The target is ureidoglycolate lyase from Oceanospirillales, an enzyme of purine breakdown.

Target sequence: MQRVLVPQPITAEAFAPYGELVGARGELLMINGGTTKRYHRQVVTETGPEELSGKAIISLFRAQARTLPMKIEMLERHPLGSQAFLPADPSPYLVLVATGDDQPDMNSLALFLVAGEGVNYRAGCWHYPLLSLNPAGEERDFWVVDRSGKGHNCDEFFFPDDWDISITLPTDSMGPEA

The starting binder is a 65-residue helical minibinder: MKKLKASKTAYRLLLLAVREYKATGSKETFREAMKLAERYAEKDAKAGKGTDVTLEEELARLMRR

Here is the predicted structure of the unmutated complex.
Amino acid sequence: MQRVLVPQPITAEAFAPYGELVGARGELLMINGGTTKRYHRQVVTETGPEELSGKAIISLFRAQARTLPMKIEMLERHPLGSQAFLPADPSPYLVLVATGDDQPDMNSLALFLVAGEGVNYRAGCWHYPLLSLNPAGEERDFWVVDRSGKGHNCDEFFFPDDWDISITLPTDSMGPEA
Amino acid sequence: MKKLKASKTAYRLLLLAVREYKATGSKETFREAMKLAERYAEKDAKAGKGTDVTLEEELARLMRR
């Protein structure tokens, strides 16, 4: 299999097979005497079966910059819980996701550009680990809400060695080194 | 937008920003992608990788379509 993915626009509709966008969206409530806008209940955290004692937790992920173009060699998923990424700043980042049961459905593989908002992956959503677009040598923070508890909660699918799957920025004939 | 020389990476981010804006109308996404393109242009200029065309000139050309 050979694919080169370029980021596409993210909308709530386009992302719906994988999860939800998190931001100034959904039901707006005016609270605290009208001094605070509350964008209510955008995501309900999934924590898996009660017998596995899952709890939602908050962590800080401090990511190194990634350099494009980049070869993609695997996807991962968390079958027992959702995972929300809430960027600490509005700078763009990438989201690479797929649907599928025991393996990623490669026909559903999608690369999105996200800025100014977070994302939530539903439990079992195949995704690539955090993709920050910051220049090399820069770190970037994401607050993460995901699951802690019993049971196996990380599946990995490594692509066959003869697959060539990559992500890159768009090009055209008009720019430098076209 | 600063008067920075475009570079390969900064131009490709600019192209992405314009395509995203034309597809969604999101001014916020466009603004943030433009800031990122400027950060790359600044770093690339310091590394001697800037072109003879500014990022502003490239933006103007891309938006005319």

The site is mostly loops, rich in proline. Binder helix 1 lies along the target's C-terminal stretch, L169 to E177, and reaches P7, P9 and the strand residue L113. Helix 2 covers target P90, P92 and the loop from L133 to E138.

Binding effects are judged in silico from modelled structures, and nothing here is measured. Each step mutates the template, meaning the best design so far, and is compared with it.

## Step 1

R12N/L16I/Y40F/L62Y yields a binder predicted to grip the target far less firmly than the template. No reliable bound structure emerges, so only the old contacts offer clues. Binder R12 hydrogen-bonds to target T168 and the backbone of L169 and P170, while L16 sits against target P7, L113 and P170. Phenylalanine at 40 lacks the hydroxyl that can bond to the target's L133 and N134 backbone. Any of these changes could contribute.

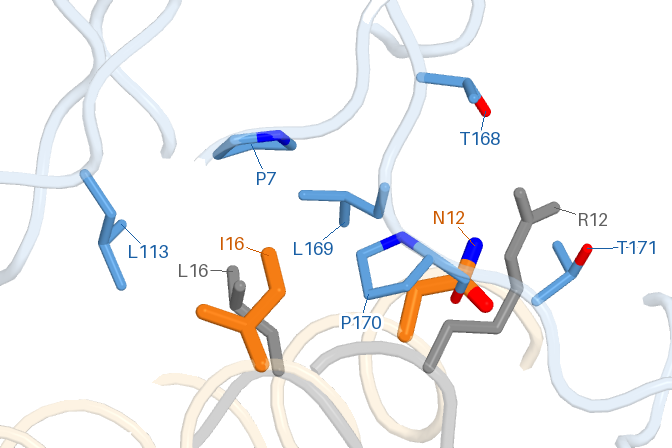
L16I and R12N near target P7, L113 and T168 to T171, with old side chains gray, new ones orange and target residues blue. The close-ups each come from a single predicted structure, whose polar contacts are dashed; only those that persist from model to model count as bonds in the text.

## Step 2

With K8R/L16F/T51L in place, predicted binding falls. Binder R8 adds a salt bridge to target E177, F16 adds contact with Q8, and L51 stays against P176. Elsewhere, binder E20 leaves target L113 and R61 leaves M174. The larger ring at 16 may disturb the fit nearby, though its effect is not isolated.

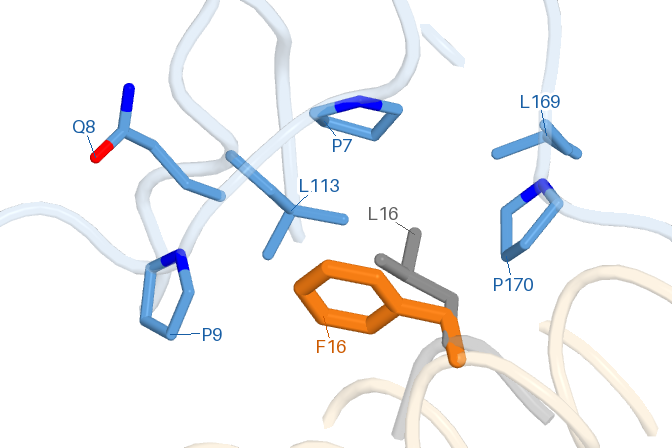
L16F beside target P7 to P9, L113, L169 and P170.

## Step 3

So here's the deal with A6M/K8R/R12Q/L15K: it is expected to bind far worse, and its placement is uncertain. Binder L15 normally rests on target P170, T171 and D172. Lysine puts a charge into this close-fitting spot, a plausible cost among four simultaneous changes.

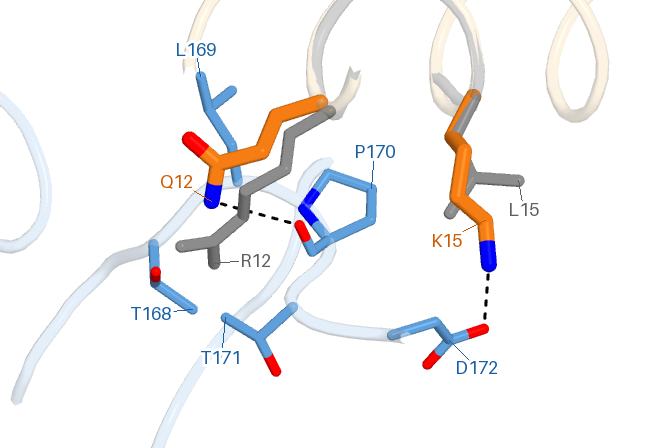
R12Q and L15K along target T168 to D172.

## Step 4

R12K/T24R/R39K gives a much weaker predicted grip, with no dependable docking. In the template, binder R39 pairs with target E138, T24 touches P9, and R12 makes several hydrogen bonds. Lysine keeps arginine's charge but offers a different bonding geometry, and arginine at 24 adds bulk. The blame cannot be divided.

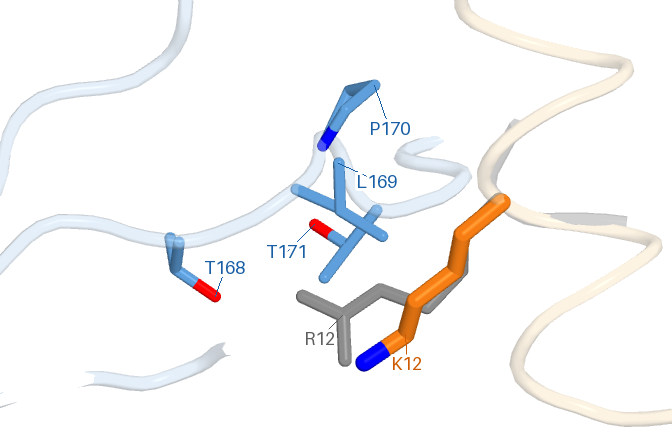
R12K beside target T168 to T171.

## Step 5

With L15V/L16I in place, modelled binding drops sharply and the complex is unresolved. These two binder leucines flank target P170. Both replacements remain hydrophobic but branch next to the backbone, which changes their reach and suits a helix less well. Shape appears to matter for at least one of the pair.

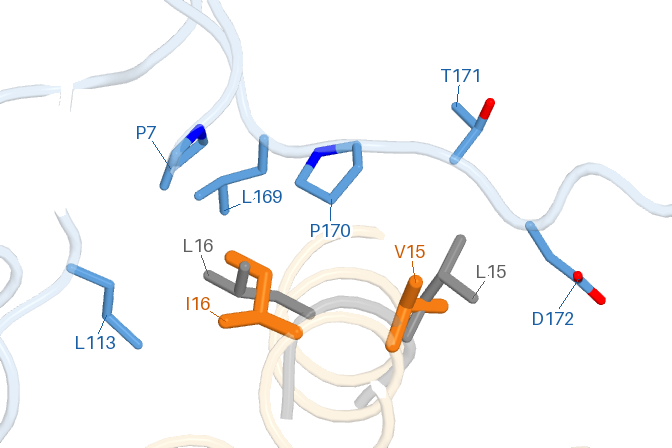
L16I and L15V near target P7, L113 and L169 to D172.

## Step 6

The L15F/L16P variant is predicted to bind far worse, again without a trustworthy arrangement. Proline at 16 removes a backbone hydrogen bond and probably distorts helix 1 where it crosses target P170. Phenylalanine adds bulk right beside it.

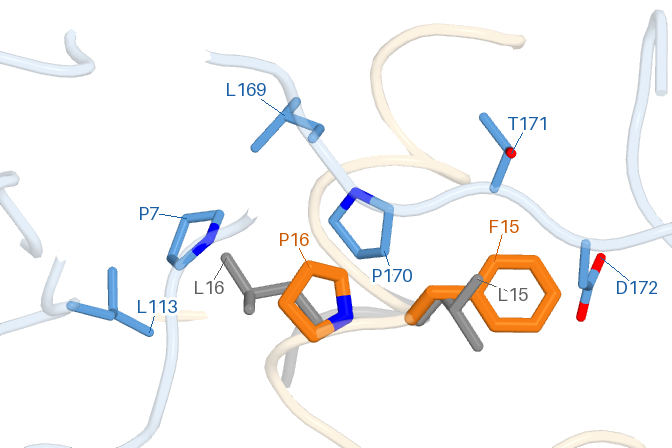
L15F and L16P, laid onto the earlier design's pose, near target P7, L113 and L169 to D172.

## Step 7

K8R/Y40H yields a binder predicted to hold the target more firmly, and it becomes the template. Binder R8 lies against target E177, as lysine did. H40 keeps the hydrogen bond to the target's L133 backbone and the contact with P135, but gives up N134. Binder R19 now reaches target P170. A smaller polar ring may let the helices settle better, though neither mutation can be credited alone.

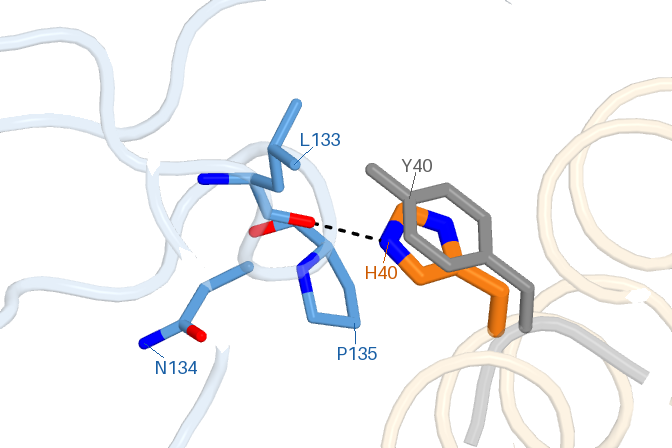
Y40H beside target L133, N134 and P135.

## Step 8

With E32D/L62A in place, computed binding declines. Binder E32 spans target P90 and P92, whereas the shorter aspartate meets only P90. Alanine at 62 drops a faint contact with target D172. Binder R65 picks up target M174, apparently too little to compensate.

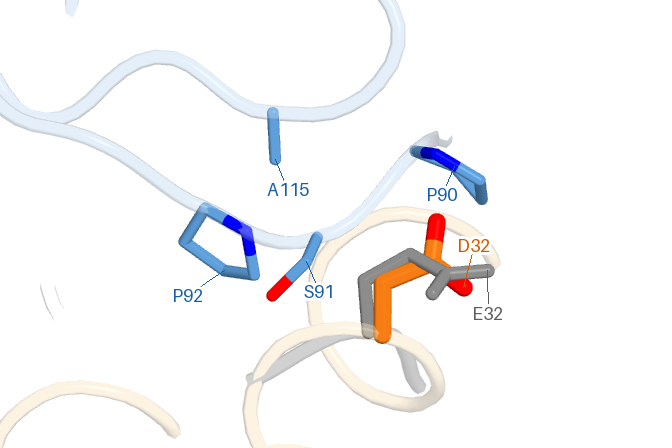
E32D near target P90 to P92 and A115.

## Step 9

Here's the deal with R12Q/L13F/A33V: it is predicted to bind better, and all three mutations carry forward. Binder Q12 keeps the hydrogen bond to the target's P170 backbone and touches T171, while losing the bonds to T168 and L169. F13 bridges target L169 and L133, where leucine reached only L169. V33 turns a glancing contact with target P92 into a steady one.

Fuller hydrophobic packing probably explains the gain. Glutamine at 12 is evidently tolerated, which points to the other mutations, or their combination, in step 3.

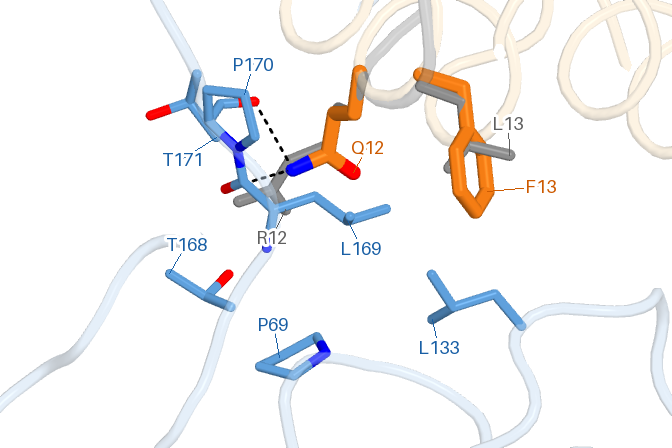
R12Q and L13F near target P69, L133 and T168 to T171.

## Step 10

Q12H/K43H gives a binder expected to grip about as firmly, so the template stays. Binder H12 reproduces glutamine's contacts, including the bond to the target's P170 backbone. H43 adds a hydrogen bond to the target's A136 backbone, while binder R39 slips off P135. The exchange looks roughly even.

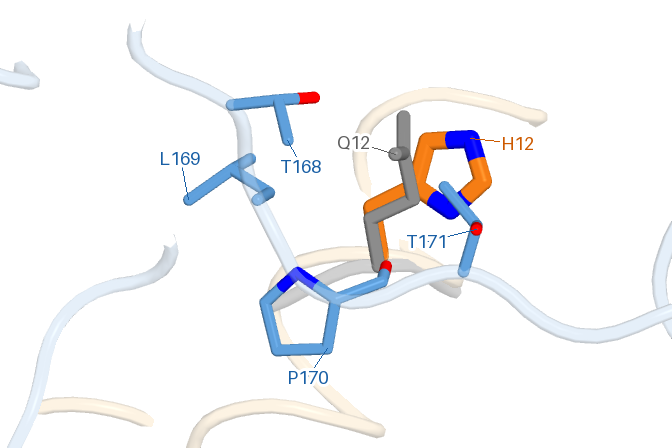
Q12H beside target T168 to T171.

## Step 11

With L16F/E32D in place, predicted binding falls steeply. Binder F16 adds target P9, and D32 trades P90 for A115. Three neighbours on helix 1 lose their target partners: R19 leaves P170, E20 leaves L113 and T24 leaves P9. The E20 loss echoes step 2, suggesting that phenylalanine props this end of the helix away.

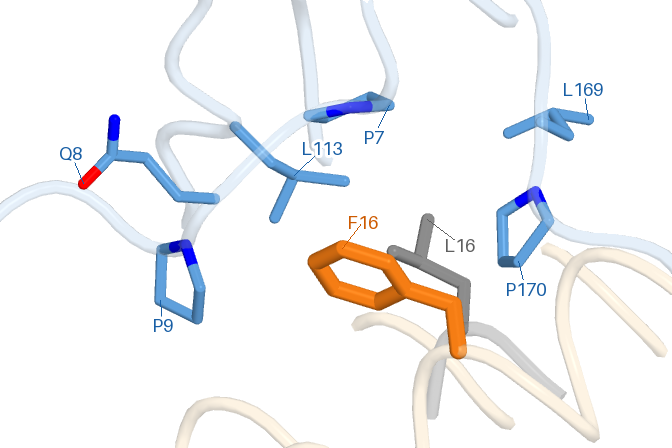
L16F beside target P7 to P9, L113, L169 and P170.

## Step 12

The Y11I/Q12P/L15F/K43G variant is modelled as binding far worse, with no credible placement. Binder Y11 hydrogen-bonds to target D172 and lies across M174 to P176, a role isoleucine is too short and nonpolar to copy. Proline at 12 cannot donate the bond to target P170, and both proline and glycine tend to destabilize helices.

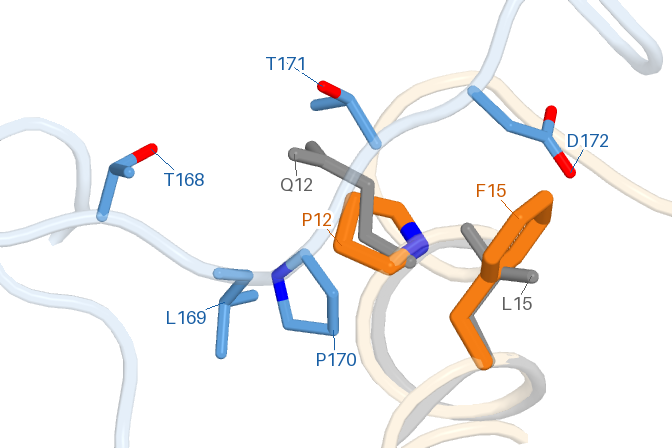
L15F and Q12P, laid onto the earlier design's pose, along target T168 to D172.

## Step 13

K3G/L14A/E42K/K43A yields a firmer predicted grip and becomes the template. Binder positions 3, 14 and 42 have no lasting target contact before or after. A43 still touches target P135, so a long charged side chain seems unnecessary there. Binder L16 loses target P7. The contacts do not explain the improvement.

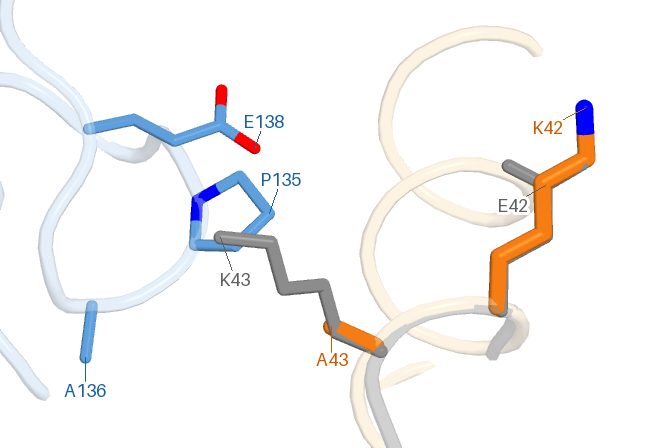
K43A and E42K near target P135, A136 and E138.

## Step 14

With L15F/A23Q/R61E in place, expected binding drops a long way. Binder F15 meets the same target residues as leucine, Q23 settles against P9, and E61 loses a marginal contact with M174. More tellingly, binder Q12 loses its bond to target P170, Y11 no longer rests against D172, and T51 leaves P176. The ring at 15 may be crowding the target's tail out of position.

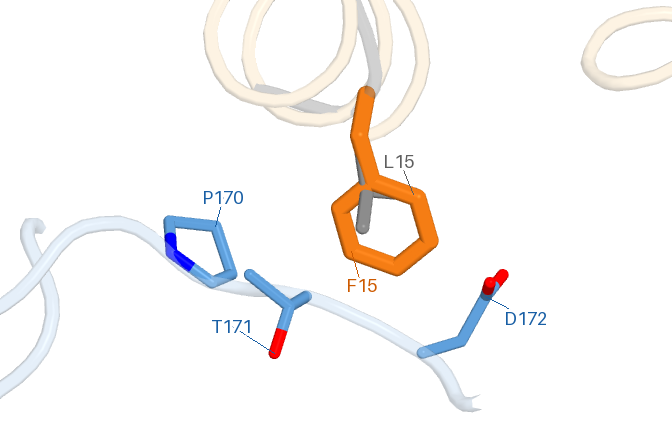
L15F against target P170, T171 and D172.

## Step 15

The deal with L36I/E58I is that it binds worse in the prediction. Binder L36 spans target P92 and L133, but isoleucine reaches only P92. I58 loses a slight touch on target P176. Binder E32 also leaves target P92, and R39 loses a hydrogen bond to N134, consistent with a looser helix 2.

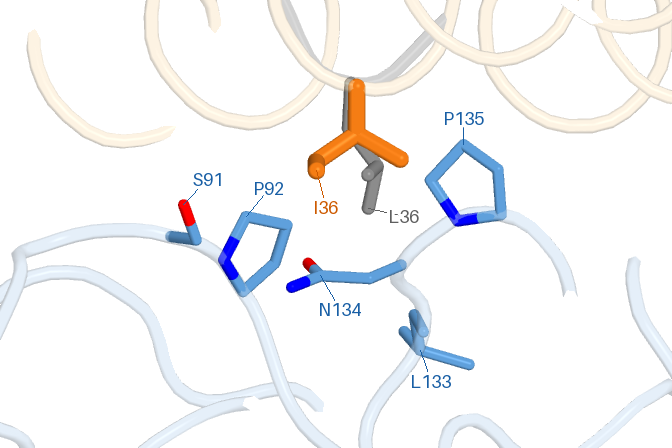
L36I near target S91, P92 and L133 to P135.

## Step 16

L36W/H40M/A43I yields a binder predicted to grip far less firmly. Binder W36 touches more of the target, including S91, N134 and P135, but loses L133. M40 and I43 both meet target P135, yet methionine cannot replace histidine's bond to the L133 backbone. Binder E32 again leaves target P92, and R39 loses its bond to N134. Added bulk seems a poor trade for these specific contacts.

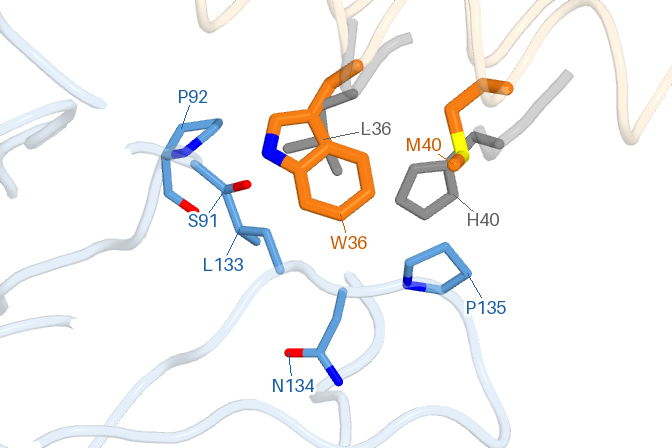
L36W and H40M near target S91, P92 and L133 to P135.

## What the predictions favor

The best design comes from step 13 and carries K3G/K8R/R12Q/L13F/L14A/A33V/Y40H/E42K/K43A. Its modelled interface is confident, and its predicted binding is far better than the start's.

Final sequence: MKGLKASRTAYQFALLAVREYKATGSKETFREVMKLAERHAKADAKAGKGTDVTLEEELARLMRR

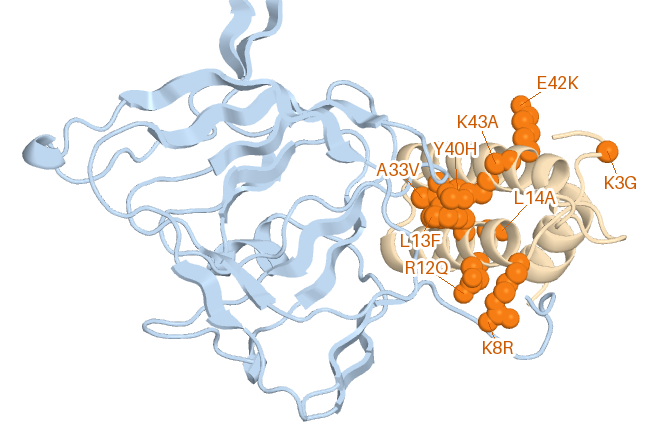
The final complex, with the target pale blue, the binder pale orange and side chains that differ from the start as orange spheres.

Because mutations come in groups, preferences at single positions are inferences. On binder helix 1, the predictions favor leucines at 15 and 16 around target P170, tyrosine at 11 bonding to target D172, and phenylalanine at 13 joining target L133 and L169. Position 12 suits a donor to the target's P170 backbone, with glutamine and histidine looking comparable. Binder R8 lies along target E177 and A178.

On helix 2, they favor E32, V33 and L36 covering target P92, with L36 also reaching L133. Histidine at 40 supplies a hydrogen bond to the target's L133 backbone, and arginine at 39 engages target N134 and E138. Alanine suffices at 43.

The changes to avoid are proline in helix 1, aromatic or beta-branched replacements at 15, 16 and 36, lysine at 15, a shorter acid at 32, and loss of the hydrogen-bond donor at 40. In these models, the target's loops favor closely fitted hydrophobic side chains supported by a few well-placed polar bonds.